# Designing a minibinder against a Microbulbifer lipoprotein

This site on a Microbulbifer lipoprotein posed a mixed chemical problem: acidic side chains and exposed loop backbone lay beside aromatic and aliphatic groups. Polar groups are costly to bury without a partner, while nonpolar surfaces need a close fit, and a 69-residue helical minibinder had to accommodate both. All structures and binding effects described here came from computer prediction, not experiment.

Target sequence: MMVLTIGCAQHSDSSEIVINEVTGSGTDENKTEFCSDFTVSLESAEDFFRKAKPISLKQLHDEHDYLPCYSYGTASVGSKSCTWEIRAGNTAELKCGTTVQLFACDDCLPPQ

Starting binder: QEDPRGLSKRELLELMQENLRRYREMGGESPAARKALRRLRALLEVGQLTPEEAAEALIAIRRRYPLPQ

Backbone model:
């Protein structure tokens, strides 16, 4: 047809991680004041998963400090519905069904 | 080279990202330097350090783990 709706719809299918929404933020163990400045916008979550690299659990443990602050939301990978969690310190997890993938990103700062 | 003192939170986070990139490119003590800087960056990001405190901590990290020339 006329063209013109061609654009972005045509690359919706591969293994690309598509961030759909930021559901909220939270903390482990009631650390609300500790985490007061931590939030992740939709755009920052999109940038994170575009730049992040998969890591192992051992890399997470050995190379990254734990902080109790996180944001979470929903994503899609192909036809699968997934949830994501980005944690302060630039690590994340993505859960799709029973699969959990871990990520880290040294190059992730909002361009804002 | 780049002096972190006097930078805003955003400018400091950007400098820390560049310094992480430089540490990634070096060998030797690179993992320790990167881990220290990741923690510092995260503490600044969550509001546990003022920009002034984070700048001084960055100077200390760069003194302990000199960046490549």
């Amino acid at each position: 047809m006329m063209v013109l709706t061609i654009g972005c719809a045509q690359h919706s299918d591969s293994s690309e991680i598509v961030i759909n929404e930021v559901t909220g933020s939270g903390t482990d163990e009631n650390k609300t004041e500790f985490c007061s400045d931590f939030t992740v916008s939709l755009e920052s979550a999109e940038d994170f998963f575009r730049k992040a690299k998969p890591i192992s659990l051992k890399q997470l443990h050995d190379e990254h400090d734990y902080l109790p602050c996180y944001s979470y939301g929903t994503a899609s990978v192909g036809s699968k519905s997934c949830t994501w969690e980005i944690r302060a310190g630039n690590t994340a997890e993505l859960k799709c069904g029973t699969t959990v993938q871990l990520f880290a990103c040294d190059d992730c700062l909002p361009p804002q | 080279q780049e002096d972190p003192r006097g930078l805003s939170k955003r400018e400091l986070l950007e400098l820390m990202q560049e310094n992480l990139r430089r540490y990634r490119e070096m060998g030797g003590e690179s993992p320790a330097a990167r881990k220290a800087l990741r923690r510092l960056r995260a503490l600044l990001e969550v509001g546990q350090l003022t920009p002034e405190e984070a700048a001084e901590a960055l100077i200390a990290i760069r003194r302990r783990y000199p960046l490549p020339q």

Substitutions always refer to the binder, and the starting sequence served as the first lead.

## 1. K9R/L13F

K9R/L13F was predicted to be harmless, ranking about level with the start, and was not kept. Binder position 9 traded its salt bridge to target Asp37 for a glancing contact with Gln112. Phe13 rested on target Pro110, where leucine had only grazed Leu109. Gains and losses may have cancelled.

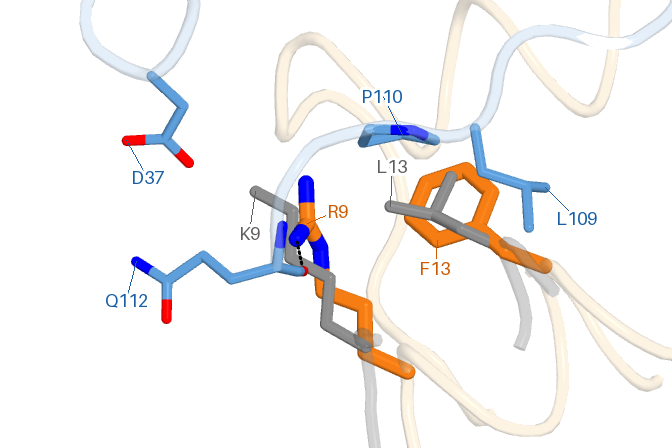
K9R/L13F near target Asp37, Leu109, Pro110 and Gln112, with old side chains gray, new ones orange and target residues blue. Only one of the repeated predictions is pictured each time, with dashes for its possible hydrogen bonds; only those that persist from model to model count as bonds in the text.

## 2. E14Y/R41E

E14Y/R41E ranked far lower than the start, with no reliable binding pose. Binder Glu14 had lain against target Leu109, and Arg41 had hydrogen-bonded to the backbone of target Asp106. Glutamate cannot donate that bond and would bring negative charge to an acidic loop, a plausible cause, although Tyr14 may have contributed.

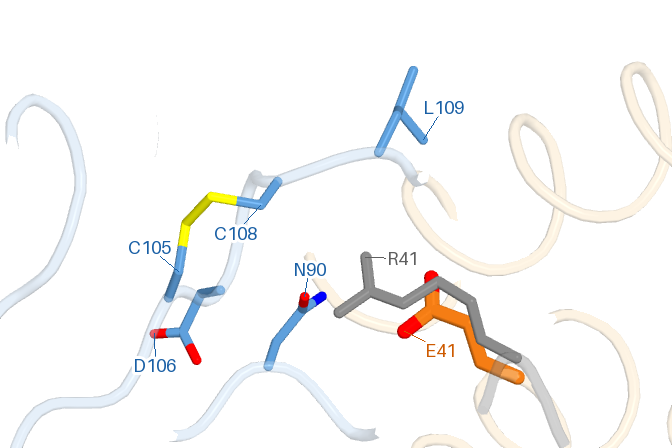
R41E near target Cys105, Asp106 and Cys108.

## 3. E14A/R41Q

E14A/R41Q underperformed badly in silico. Ala14 hardly reached target Leu109, and Gln41 lay on target Pro110 instead of bonding to the Asp106 backbone. Binder Gln17 picked up that backbone, but Arg38 lost its bond to target Glu63. Glutamine can donate hydrogen bonds, so arginine's reach or charge may have mattered.

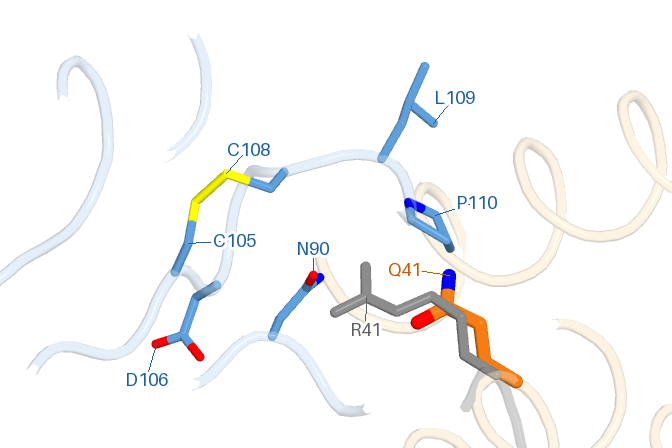
R41Q near target Asp106, Leu109 and Pro110.

## 4. L13D/R41L

L13D/R41L scored far below the start and could not be placed with confidence. Leucine offered no side-chain donor to replace binder Arg41's bond to target Asp106. Aspartate also put a charge where binder Leu13 had brushed the nonpolar target Leu109, so either substitution could have hurt.

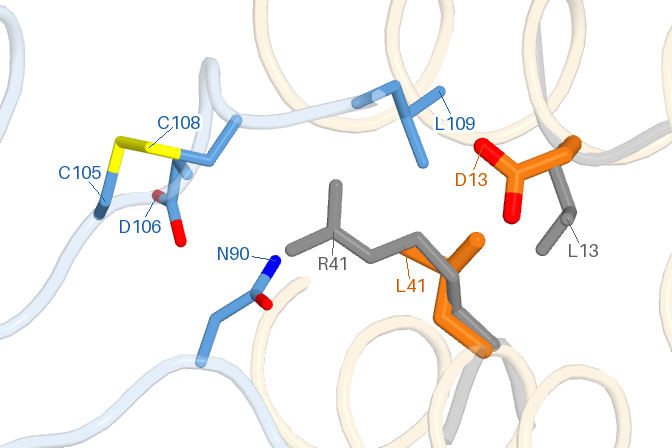
R41L/L13D laid onto the earlier pose, near target Asp106 and Leu109.

## 5. V46L/Q48H

V46L/Q48H came out ahead in the prediction and became the current lead. Binder Val46 had touched target Phe38 and Cys69; leucine kept both and reached Phe34 and Ala88, while the backbone bond to Asp37 disappeared. His48 preserved glutamine's packing and backbone hydrogen bond with target Phe34. Fuller occupation of this hydrophobic patch was a likely benefit, though neither substitution was tested alone.

Elsewhere, binder Arg10 engaged target Leu109 and Pro110, while the salt bridges from binder Lys9 to Asp37 and Arg24 to Asp107 were lost.

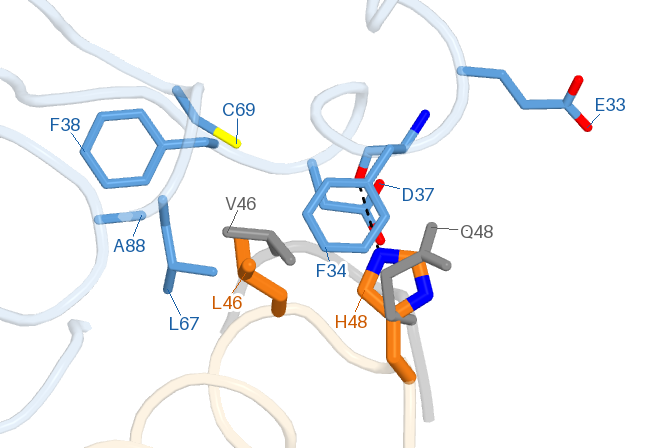
V46L/Q48H near target Phe34, Phe38, Cys69 and Ala88.

## 6. R41E/E45L

R41E/E45L ranked far below the current lead, and its pose was uncertain. In the lead, binder Arg41 bonded to the backbone of target Cys105 and Asp106 and formed a salt bridge with Asp106. Charge reversal probably turned attraction into repulsion. The effect of replacing binder Glu45, which had rested on target Pro110, could not be separated out.

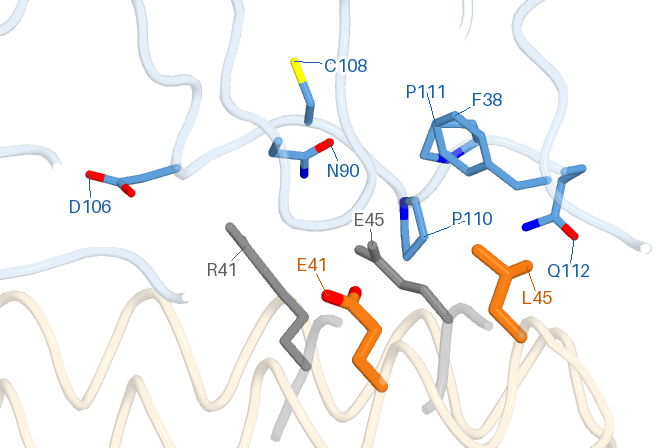
R41E/E45L near target Asp106, Cys108 and Pro110.

## 7. R41Y/E45A

R41Y/E45A was predicted to be very harmful, leaving no trustworthy pose. Tyrosine's rigid ring and hydroxyl were probably poor substitutes for binder Arg41's flexible, charged donor group at target Cys105 and Asp106. Alanine also shortened the side chain that had covered target Pro110.

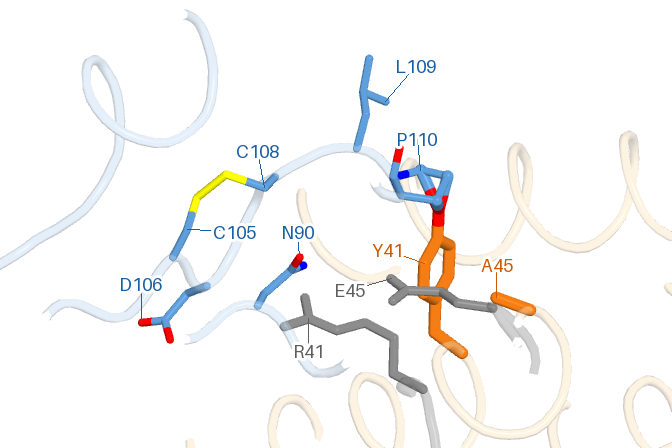
R41Y/E45A near target Cys105, Asp106 and Pro110.

## 8. R41M/L46T

With R41M/L46T, the design fell far behind in the prediction and had no dependable pose. Methionine retained much of arginine's length but none of its side-chain bonding to target Cys105 and Asp106. Threonine was smaller and more polar than the leucine against target Phe34 and Phe38, so both areas may have suffered.

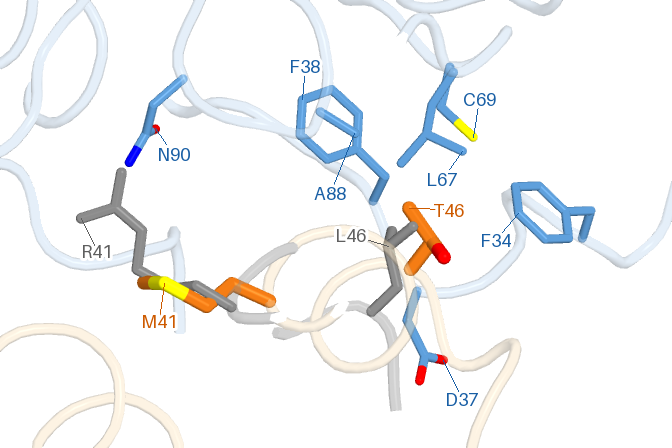
R41M/L46T near target Phe34, Phe38, Cys69 and Ala88.

## 9. L13I/L46Y

L13I/L46Y scored far below the current lead, without a credible docked arrangement. Tyrosine may have been too bulky for binder Leu46's place among target Phe34, Phe38, Cys69 and Ala88. Isoleucine also changed the branching of binder Leu13, which by then sat on target Pro110.

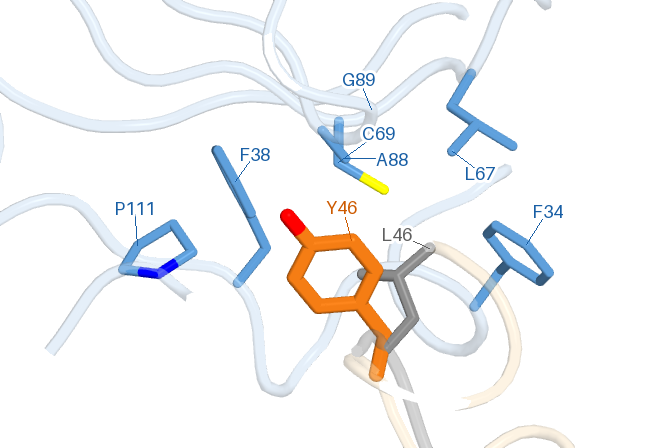
L46Y near target Phe34, Phe38, Cys69 and Ala88.

## 10. R10N/R41L

R10N/R41L underperformed by a wide margin in silico. Neither new residue held a consistent contact, whereas binder Arg10 had engaged target Leu109 and Pro110, and Arg41 had held Cys105 and Asp106. Binder Gln17 also lost a hydrogen bond to target Asp107, suggesting a looser grip along this loop.

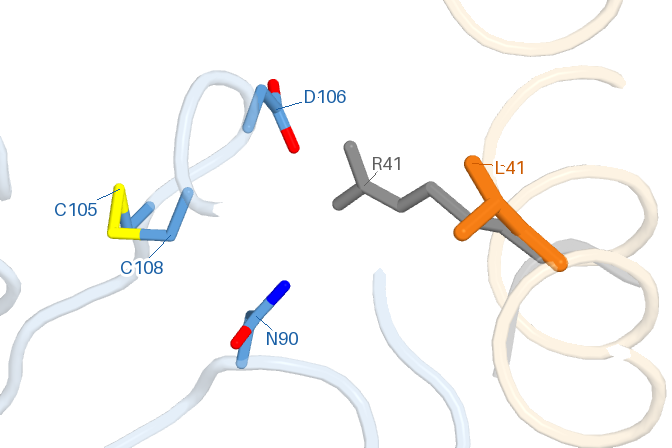
R41L near target Cys105, Asp106 and Cys108.

## 11. R10M/R38N

R10M/R38N outperformed the current lead in silico and replaced it. Asn38 kept arginine's bond to the target Glu63 backbone and hydrogen-bonded to His64, giving up salt bridges to Glu63 and Asp106. Met10 only skimmed target Leu109, Pro110 and Gln112, without arginine's backbone bond.

Binder Lys35 gained contacts with target Asp62 and Glu63, while Gln17 lost some with Asp107 and Leu109. The shorter residue at 38 may have let its helix settle closer, but the credit could not be divided. Losing Arg10 was evidently tolerable here, which pointed toward Arg41 as the problem in design 10.

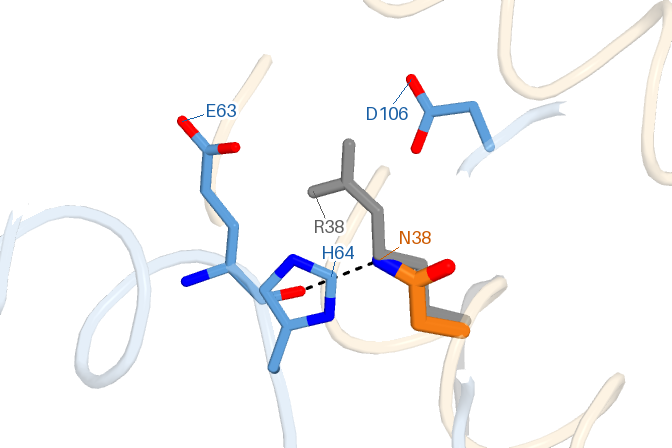
R38N near target Glu63, His64 and Asp106.

## 12. R34E/E45Q

R34E/E45Q ranked much lower than the new lead. Binder Arg34 had formed salt bridges with target Glu63 and Asp106; glutamate instead placed like charge beside Glu63. Gln45 still lay on target Pro110, making repulsion the likelier explanation. Binder Gln17 and Arg41 also lost backbone bonds to target Asp107 and Cys105, respectively.

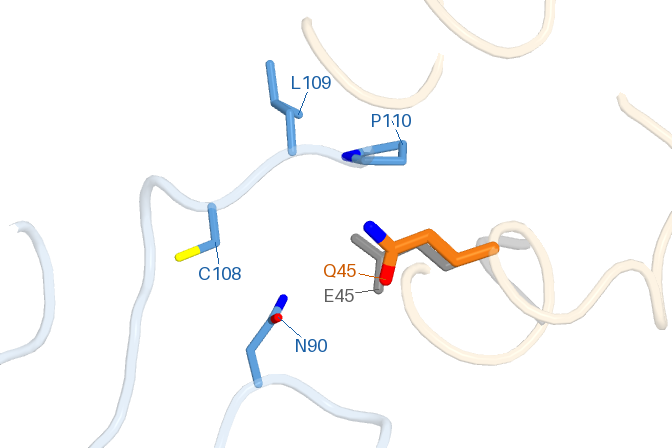
E45Q near target Leu109 and Pro110.

## 13. L20I/L46M

The conservative pair L20I/L46M came out far behind in the prediction. Ile20 touched target Asp106 as leucine had. Met46 kept target Phe34 and Ala88 and reached Leu67, but left Phe38 and Cys69, suggesting that shape mattered beyond hydrophobicity. Binder Arg41 also stopped packing against target Asp106, although Lys35 gained a salt bridge to Asp65.

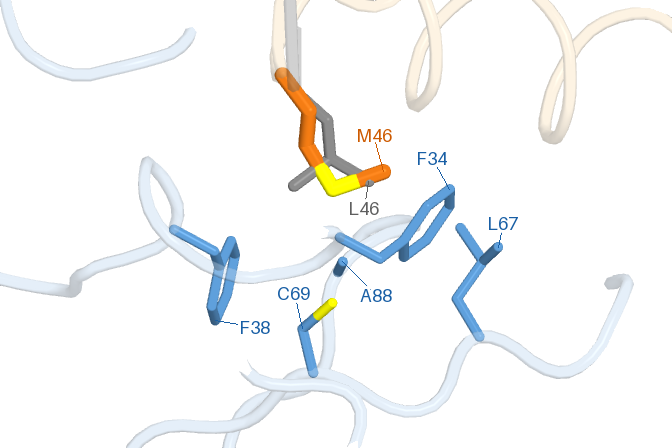
L46M near target Phe34, Phe38, Leu67, Cys69 and Ala88.

## 14. R34E/K35M

R34E/K35M was predicted to be strongly harmful, and no convincing pose emerged. Besides reversing binder Arg34's charge near target Glu63 and Asp106, it removed Lys35, which had bonded to the target His61 backbone and lain along Asp62, Glu63 and His64. Both changes probably weakened the electrostatic match.

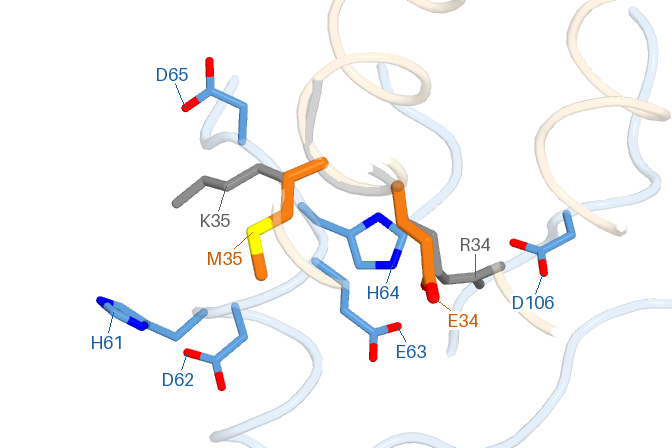
R34E/K35M laid onto the earlier pose, near target His61, Asp62, Glu63 and Asp106.

## 15. L20K/P31Y

L20K/P31Y scored far below the current lead, with its placement unresolved. Binder Leu20 had packed against target Asp106, and Pro31 had lightly touched Asp62 and Glu63. Lysine might have seemed a natural partner for aspartate, and the earlier contacts did not explain the drop.

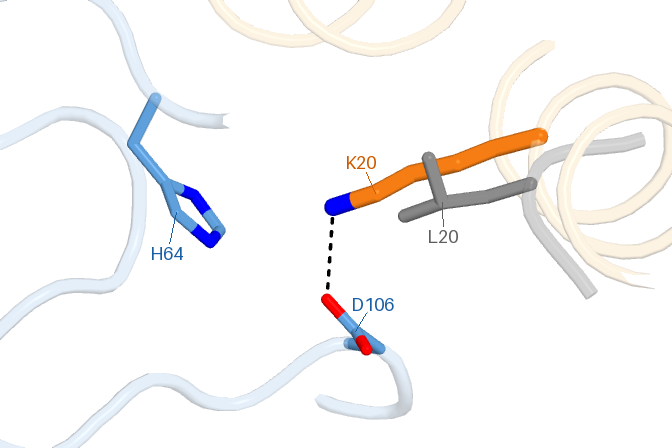
L20K near target His64 and Asp106.

## 16. R24A/R41M

R24A/R41M underperformed heavily in silico and lacked a reliable pose. Alanine removed binder Arg24's salt bridge to target Asp106, along with its unfavorable proximity to target Lys53. Methionine could not reproduce Arg41's bonds to the target backbone, so the Asp106 region was probably left short of partners.

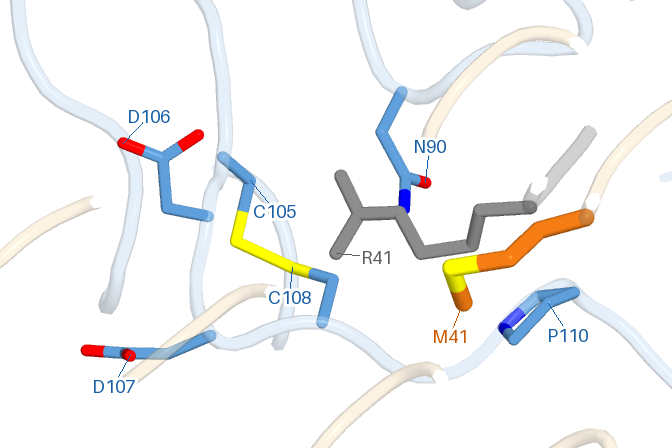
R41M near target Cys105, Asp106 and Asp107.

## 17. Q17H/P31A

Q17H/P31A ranked far lower than the current lead. His17 still touched target Asp107 but lacked glutamine's hydrogen bond to its backbone, and binder Arg41 lost its packing on target Asp106. Ala31 grazed target Asp62 and Glu63 just as proline had. The missing bond was a plausible cause, though proline may also have supported the binder's shape.

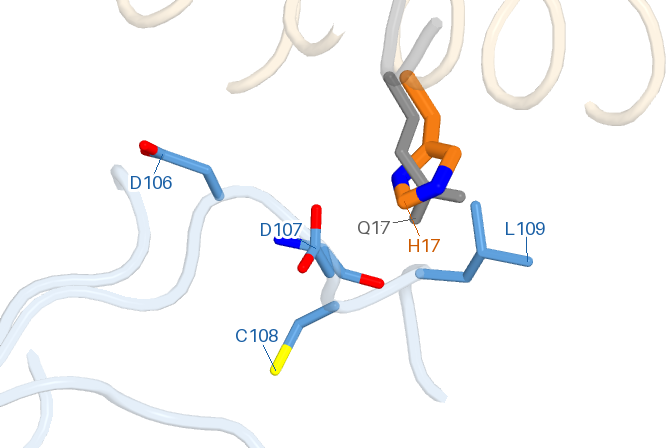
Q17H near target Asp106, Asp107 and Leu109.

## What the target wants from a binder

The best design overall was design 11, carrying R10M/R38N/V46L/Q48H. It ranked far higher than the start and had a confidently predicted interface.

Its sequence: QEDPRGLSKMELLELMQENLRRYREMGGESPAARKALNRLRALLELGHLTPEEAAEALIAIRRRYPLPQ

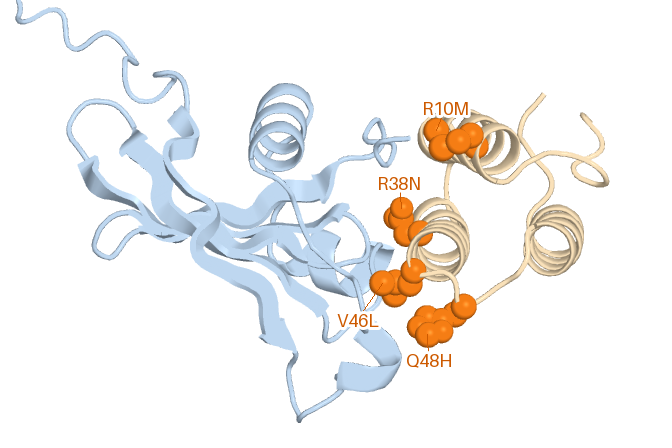
The whole final complex, with the target pale blue, the binder pale orange and side chains that differ from the start as orange spheres.

The predictions favored hydrogen-bond donors for the target's backbone from Cys105 to Asp107, supplied by binder Arg41 and Gln17. Every design replacing Arg41 ranked far lower, although each carried a second substitution. Positive charge suited the acidic surface, with binder Arg24 at target Asp106, Arg34 at Glu63 and Asp106, Lys35 along His61 to His64, and Arg39 at Asp65. More charge was not always favored: the best design used a short, neutral asparagine at 38 to bond with target Glu63 and His64.

For the hydrophobic patch of target Phe34, Phe38, Cys69 and Ala88, the predictions favored leucine at binder position 46, with His48 alongside to bond to the Phe34 backbone. Binder Leu13 and Glu45 covered target Pro110, and Leu20 rested on Asp106.

With the caution that all substitutions came in pairs, the predictions argued against losing Arg41 or Gln17, placing acidic residues at 34 or 41, and exchanging Leu46 for a smaller, bulkier or differently shaped side chain.